The starting design is a nanobody that lays its CDR3 along a strand of the target, a histidine phosphatase family protein from a Bacteroidales bacterium.

Target: MAYKELFVLRHAKSSWDEPDKDDIDRALTTRGINDAYSMANRLIKHLKEVDLIVTSHANRAMHTSTIFAGVIGYPFEKIKITSRIYEVSEIQLSTLVKELPEDLTRILIVGHNPTFTYYVNRYLLKSIDNIPTAGIVGMSFNTASWKDISRENLQSSFFEFPKKEQ

Starting nanobody: DVQLVESGGGLVQPGGSLRLSCAASGDFGSISEWGWYRQAPGKQRELVATITDGGITNYADSVKGRFTISRDNAKNTVYLQMNSLRPEDTAVYYCNAETRPTPNYVIDYWGQGTLVTVSS

Here is the predicted structure of the unmutated complex.
């Protein structure tokens, strides 16, 4: 059975403590780094055979992607960095996803809200309010082509996120 | 490795009744909520009814009083009894099963759908 599986990961928690830093350069917090490692370890069985990691070029997304790649055993040099995930609409993100290589089946994208939440809600038949930092939505589509992913061929999905710190 | 199989769809006259069934198979954990959704031609998929593992039901306003969701835990099956059917109930009906292994981890499974046509 042909399928496409898209994993949509919001970057881990980043710092607001450096007001002079450009947004694109904001770093992960210690909590964000810990959450990224925790989530990557919990998601190994979903992500260990991912074909491609595509990340926003924002520092917080690249750092999150590097943590996930290290944990799941994905080669760092194969991470694809793009400006097409930063400060874009869910429609622009949809265009990028539909252009993904057709021979690749399981792809992780790493980026930002609100766009990532809006984007997954185009496909989720039970919408979610928000993807938390380091949260992930996985969607499995019964189709052979990224151009053809749709609500109608969504076969299953999952949503997982870090526990709140007490 | 979870499969949901809907059955019971078909052609029925206005005012008639149908009973839909959806059986879950495979390695699923505890189902926290069952749902029935429908999609008419040219429209978005919409919620019809849900039932939780505790038996709490919820219905779309358009079907309240006419449709009843129920389940049989021994058979891992959810049902939708549809009475007083109207032409606007014509749609493909989809079964959903939700599992929640932890509070922060939700999995949704969907069936392939069964067609209900209400026409004279």
């Amino acid at each position: 059975m042909a399928y496409k599986e898209l994993f949509v990961l919001r970057h881990a928690k980043s710092s607001w403590d450096e007001p002079d830093k450009d947004d694109i350069d904001r770093a992960l917090t210690t909590r964000g780094i810990n959450d990224a490692y925790s989530m990557a370890n919990r998601l190994i069985k979903h992500l260990k055979e991912v074909d491609l990691i595509v990340t926003s070029h924002a520092n917080r997304a690249m750092h999150t992607s590097t943590i996930f790649a290290g944990v799941i055993g994905y080669p760092f040099e194969k991470i694809k960095i793009t400006s097409r995930i930063y400060e874009v609409s869910e429609i622009q993100l949809s265009t990028l996803v539909k252009e993904l290589p057709e021979d690749l089946t399981r792809i992780l994208i790493v980026g930002h809200n609100p766009t990532f939440t809006y984007y997954v809600n185009r496909y989720l038949l039970k919408s979610i309010d928000n993807i938390p930092t380091a949260g992930i939505v996985g969607m499995s589509f019964n189709t052979a082509s990224w151009k053809d992913i749709s609500r109608e061929n969504l076969q299953s999905s999952f949503f997982e996120f870090p526990k709140k710190e007490q | 490795d979870v499969q949901l199989v809907e059955s019971g769809g078909g052609l029925v006259q206005p005012g008639g009744s149908l009973r839909l069934s959806c059986a879950a198979s495979g390695d699923f954990g505890s189902i926290s909520e069952w749902g029935w959704y429908r999609q008419a031609p040219g429209k978005q998929r919409e919620l019809v009814a849900t039932i939780t593992d505790g038996g709490i039901t919820n219905y779309a306003d358009s079907v309240k009083g006419r449709f009843t969701i129920s389940r049989d835990n021994a058979k891992n099956t959810v049902y939708l009894q549809m009475n007083s059917l109207r032409p606007e109930d014509t749609a493909v009906y989809y079964c959903n099963a939700e599992t929640r292994p932890t509070p922060n981890y939700v999995i949704d499974y969907w069936g392939q759908g069964t067609l209900v046509t209400v026409s004279s």

Residues are numbered sequentially along each chain, not by an antibody scheme. Binder N104, V106, D108 and W110 pair backbone to backbone with target F161, F159, S157 and Q155. Nearby, binder E33, E98 and D108 form salt bridges with the target's K126, and binder N96 hydrogen-bonds to it. All structures and effects here come from comparing computed models, not from measurement. Each design is judged against the template, the best design so far.

## Leucine at 105

Could Y105L, in CDR3, cost the binder some of its grip on the target? No, the predicted grip tightens, and this becomes the template. Tyrosine packs against target F158 and E160 and hydrogen-bonds to target H46. Leucine gives up that bond but keeps the packing, which suggests that nonpolar fit matters more here.

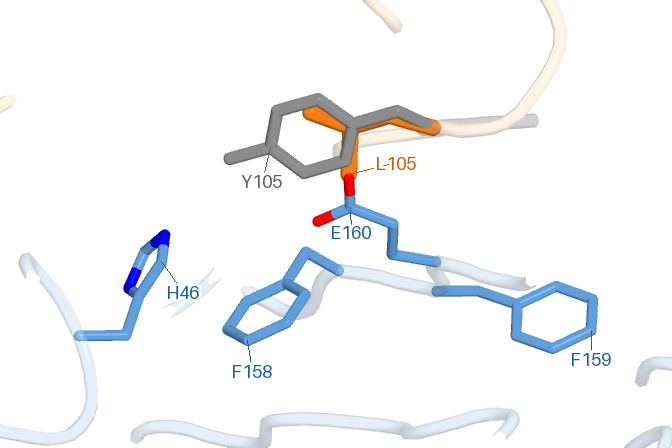
Y105L beside target H46, F158 and E160, with the old side chain gray, the new one orange and target residues blue. These views use one predicted model apiece and draw its polar contacts as dashes; the discussion ignores those that don't recur across predictions.

## Phenylalanine at 104

Does N104F strengthen or weaken the complex? It weakens it greatly in the model. Asparagine pairs with the backbone of target F161, hydrogen-bonds to that of P162, and rests against F161 and K163. Phenylalanine loses all this and lies against target R42 instead, so this end of CDR3 apparently slips off the strand.

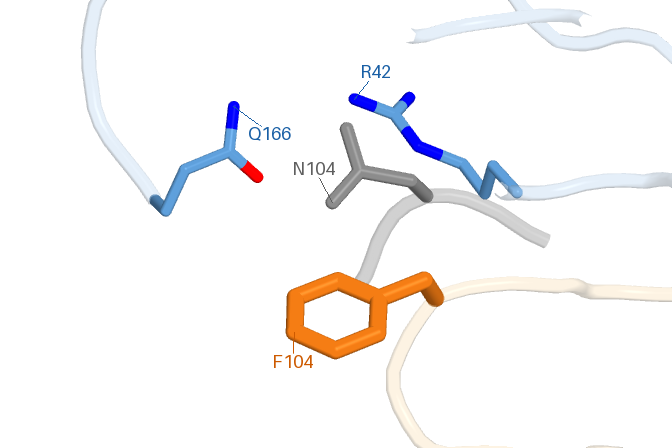
N104F with target R42 and Q166.

## Positions 104 and 109

Gain, loss or no change from N104W+Y109H? A predicted loss. Tryptophan keeps the pairing with target F161 and the packing on F161 and K163, but drops the bond to P162. Farther along CDR3, tyrosine rests on target S156, whereas histidine only grazes Q155 and S156. Either swap could be responsible.

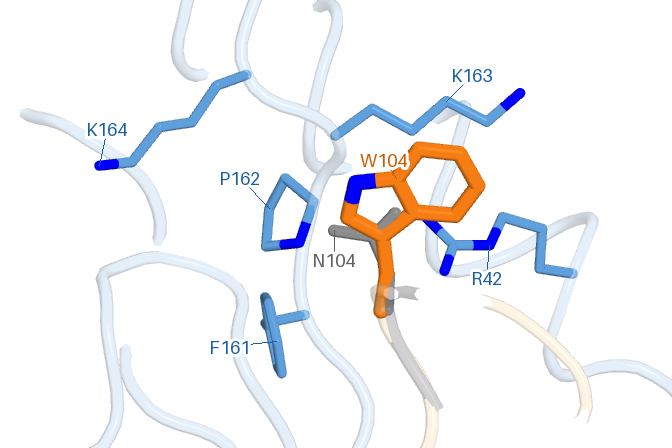
N104W with target R42, F161, P162 and K163.

## Positions 98 and 108

Does E98L+D108N impair binding to the target? Yes, predicted binding is badly impaired. Two CDR3 salt bridges to target K126 disappear together. Asparagine still hydrogen-bonds to the lysine and pairs with target S157, but leucine hardly reaches the lysine. Losing both charges may leave it poorly compensated.

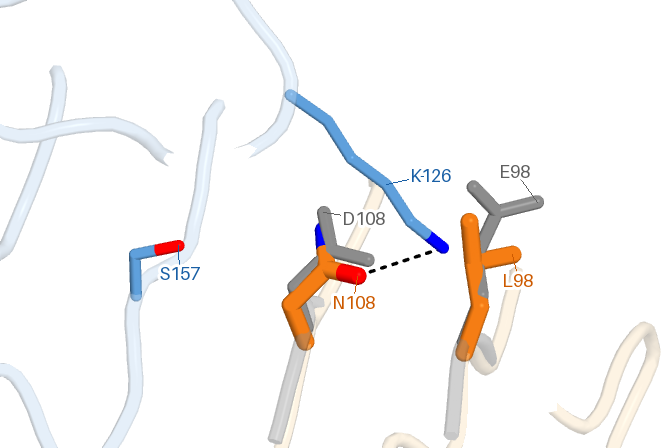
E98L+D108N with target K126 and S157.

## Lysine at 108

Could D108K loosen the binder's grip? Yes, the predicted grip is far looser, and the model finds no reliable placement for the binder. Aspartate complements target K126, whereas lysine would set one positive charge beside another. Repulsion is the likely cause.

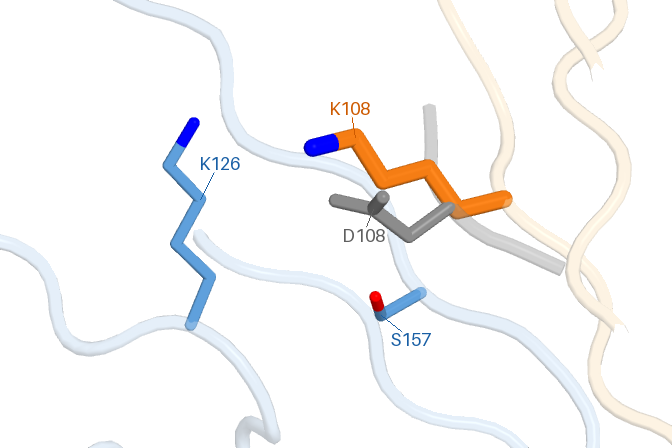
D108K with target K126 and S157.

## Isoleucine at 105

Does L105I make the complex stronger or weaker? Much weaker, by prediction. Leucine touches both target F158 and E160, while isoleucine keeps only E160. The two are equally large and similarly greasy, but isoleucine branches next to the backbone, a shape that seems less able to reach the phenylalanine ring.

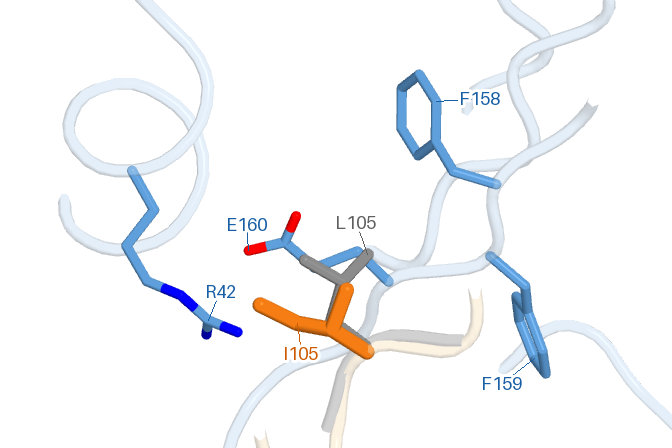
L105I with target F158, F159 and E160.

## Arginine at 96

Is N96R, at the base of CDR3, a gain, a loss or neither? A large predicted loss. A hydrogen bond to target K126 gives way to a positive charge close to it, and binder D108 loses its salt bridge and packing there too. A new bond from binder R45 to the backbone of target E152 evidently cannot compensate.

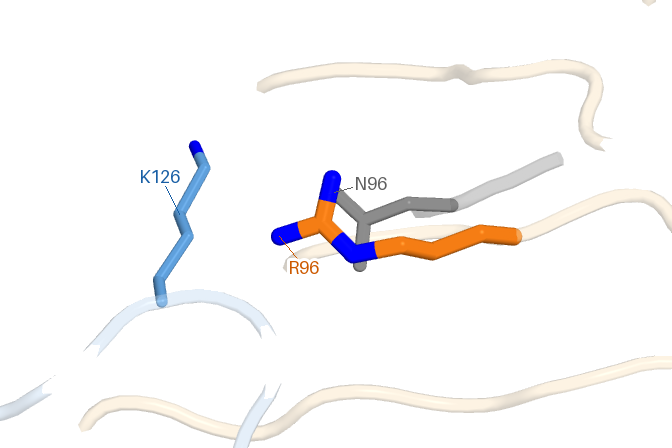
N96R with target K126.

## Asparagine at 108

Does D108N alone impair binding? No, it improves predicted binding and joins Y105L in the template. The salt bridge to target K126 becomes a hydrogen bond, while packing on that lysine and pairing with target S157 remain. With binder E33 and E98 already there, a third acid may be surplus. This also points to E98L as the harmful swap in E98L+D108N, at least in that combination.

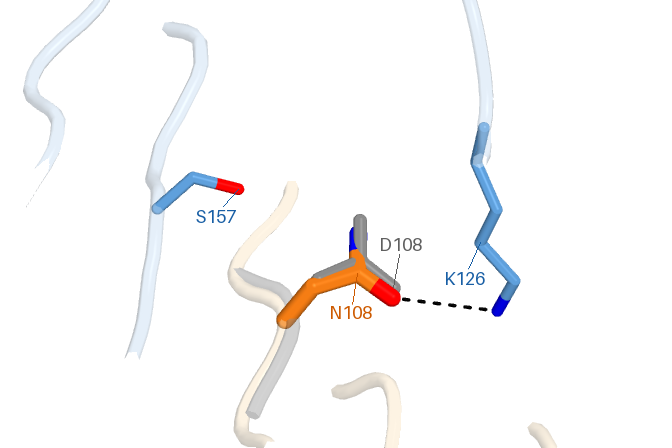
D108N with target K126 and S157.

## Positions 104 and 108

Could N104I+N108T cost the binder some grip? Yes, a great deal in the model, which cannot place the binder with confidence. The two asparagines hold the strand at target F161 and S157 and add bonds to target P162 and K126. Both replacements are shorter on polar groups and branch near the backbone, but their effects cannot be separated here.

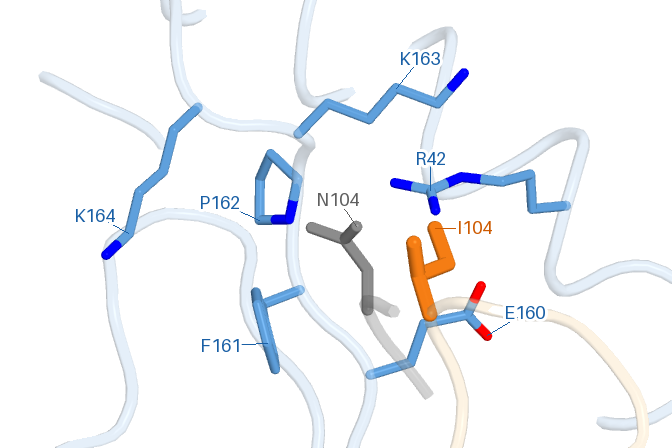
N104I with target F161, P162 and K163.

## Tryptophan at 104

Does N104W by itself strengthen or weaken the complex? It is predicted to do neither, so the template keeps asparagine. Tryptophan loses the bond to target P162 but adds packing on target R42 and, unlike phenylalanine, preserves the pairing with F161. Bulk seems acceptable while that pairing survives. Suspicion for N104W+Y109H shifts toward the histidine, although the template has since changed.

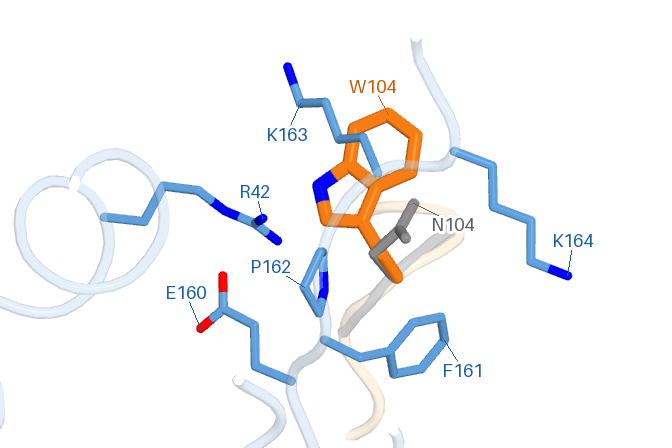
N104W with target R42, F161, P162 and K163.

## Positions 105 and 109

Gain, loss or no change from L105Y+Y109N? A heavy loss in the prediction. The restored tyrosine lies on target S157 and F158 rather than F158 and E160. Asparagine at 109 makes no lasting contact in place of the packing on target S156, and binder I107 leaves target F158. The loop appears to shift, with neither swap clearly to blame.

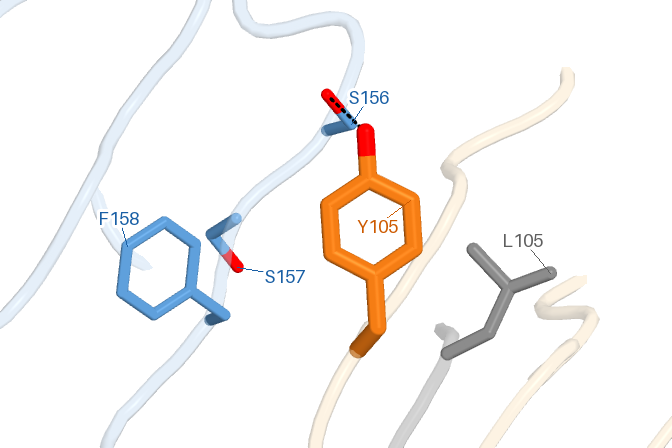
L105Y with target S156, S157 and F158.

## Serine at 56

Does I56S, in CDR2, impair binding? No, predicted binding is left about the same, and the swap is not kept. Neither isoleucine nor serine stays in contact with the target, so the change in size and polarity probably goes unfelt.

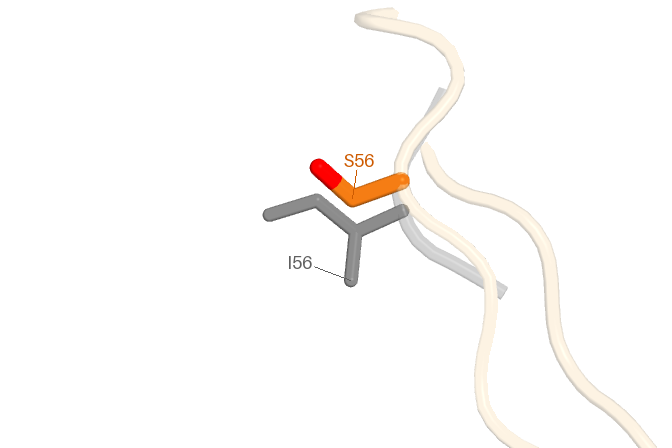
I56S, with no target residue close enough to be drawn.

## Tyrosine at 33

Could E33Y, in CDR1, weaken the binder's hold? Yes, the modelled hold weakens sharply. Glutamate forms a salt bridge with target K126, while tyrosine merely leans against it. An aromatic ring seems a poor substitute for this negative charge.

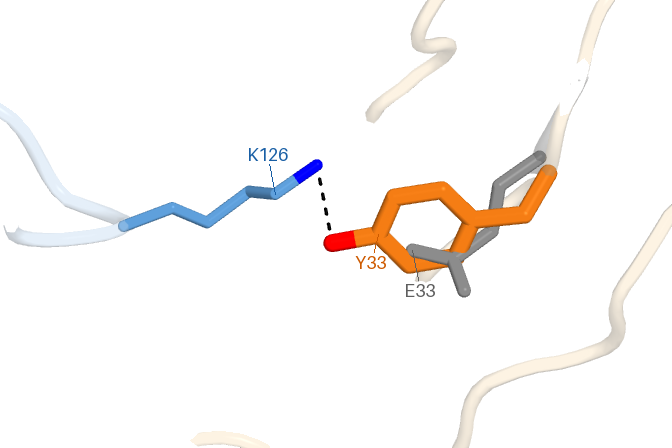
E33Y with target K126.

## Tyrosine at 108

Does N108Y strengthen or weaken the complex? It is expected to weaken it severely. Tyrosine still pairs with target S157 and packs on target K126, but asparagine's hydrogen bond to the lysine is gone. The bulky ring may also fit badly among the lysine's other partners.

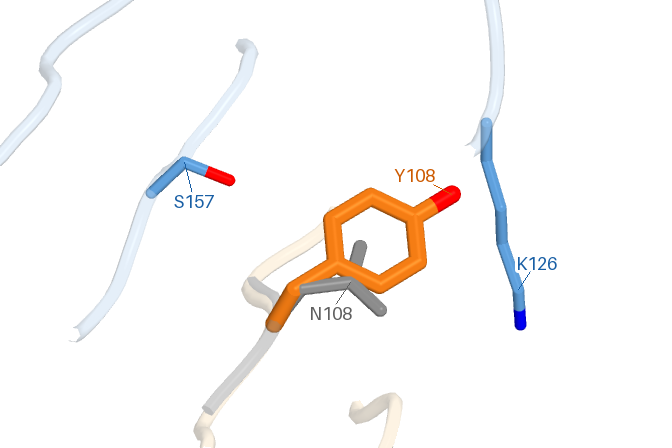
N108Y with target K126 and S157.

## Glycine at 108

Does N108G bring a gain, a loss or no change? A predicted loss. Pairing with target S157 survives, but no side chain remains to meet target K126, and binder N96 loses its bond to the lysine as well. New packing of binder W110 on target L154 apparently falls short of repaying that.

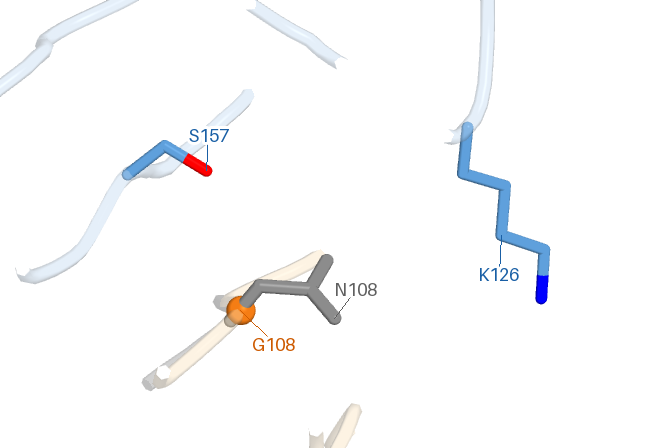
N108G with target K126 and S157.

## Threonine at 108

Is binding impaired by N108T? Yes, in the model it is. As with glycine, pairing with target S157 persists and binder W110 gains target L154, while binder positions 96 and 108 both let go of target K126. Binder Y109 also leaves target S156. Threonine is polar, but perhaps too short to do asparagine's job.

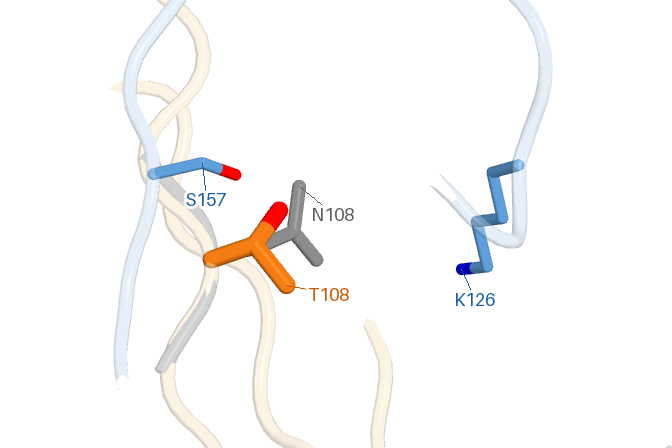
N108T with target K126 and S157.

## Aspartate at 105

Could L105D cost the binder some of its grip? Yes, the predicted grip loosens drastically, and no dependable binding arrangement emerges. Aspartate would put a negative charge where leucine covers target F158 and E160, probably both spoiling the nonpolar contact and repelling the glutamate.

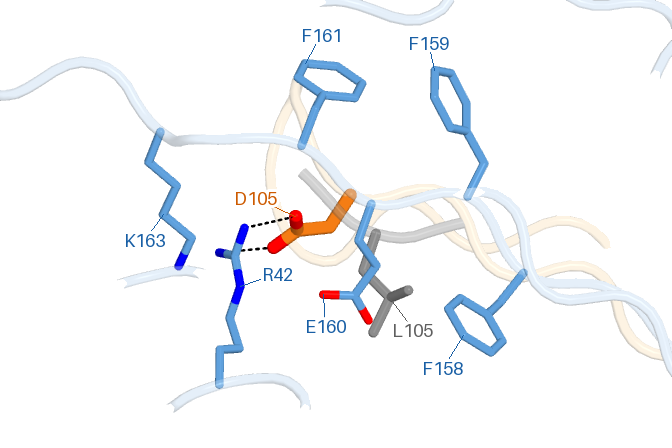
L105D with target R42, F158 and E160.

## Positions 99 and 109

Does T99L+Y109T, both in CDR3, strengthen or weaken the complex? It strengthens it in the model, and both swaps enter the template. Position 99 has no stable target contact before or after, and threonine at 109 only brushes target Q155 and S156, where tyrosine rested on S156. Binder W110 and Q112 gain hydrogen bonds to target Q155, while binder Q39, R45 and N96 lose their respective contacts with target E152, L125 and K126. These trades do not clearly explain the gain, and neither swap can claim it alone.

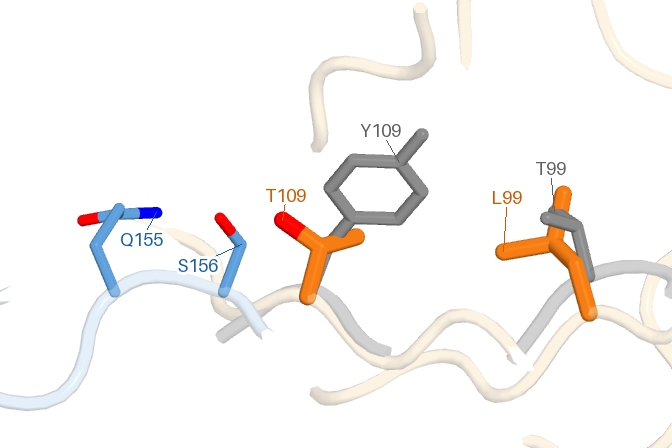
T99L+Y109T with target Q155 and S156.

## What this target wants

The best design carries T99L+Y105L+D108N+Y109T. It is predicted to bind far better than the start, with a confidently modelled interface.

Final nanobody: DVQLVESGGGLVQPGGSLRLSCAASGDFGSISEWGWYRQAPGKQRELVATITDGGITNYADSVKGRFTISRDNAKNTVYLQMNSLRPEDTAVYYCNAELRPTPNLVINTWGQGTLVTVSS

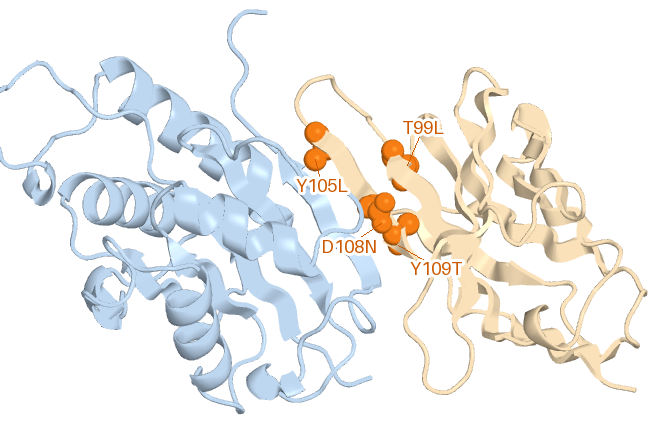
The whole final complex, with the target pale blue, the binder pale orange and side chains that differ from the start as orange spheres.

The predictions favor a binder that keeps the backbones of residues 104, 106, 108 and 110 paired with the target strand from F161 to Q155. Asparagine suits 104, where tryptophan is tolerated and phenylalanine is not. Position 105 does best with leucine against target F158 and E160, ahead of tyrosine, isoleucine or aspartate. In the final model, binder Y37 and W110 also cover target L125, and binder Q112 bonds to target Q155.

Around target K126, the predictions favor glutamates at binder 33 and 98 and neutral asparagine at 108, although that asparagine retains only its backbone pairing in the final model. Threonine at 109 is supported only alongside leucine at 99. The things to avoid are positive charge at 96 or 108, loss of either glutamate, glycine, threonine or tyrosine at 108, and swaps that pull CDR3 off the strand.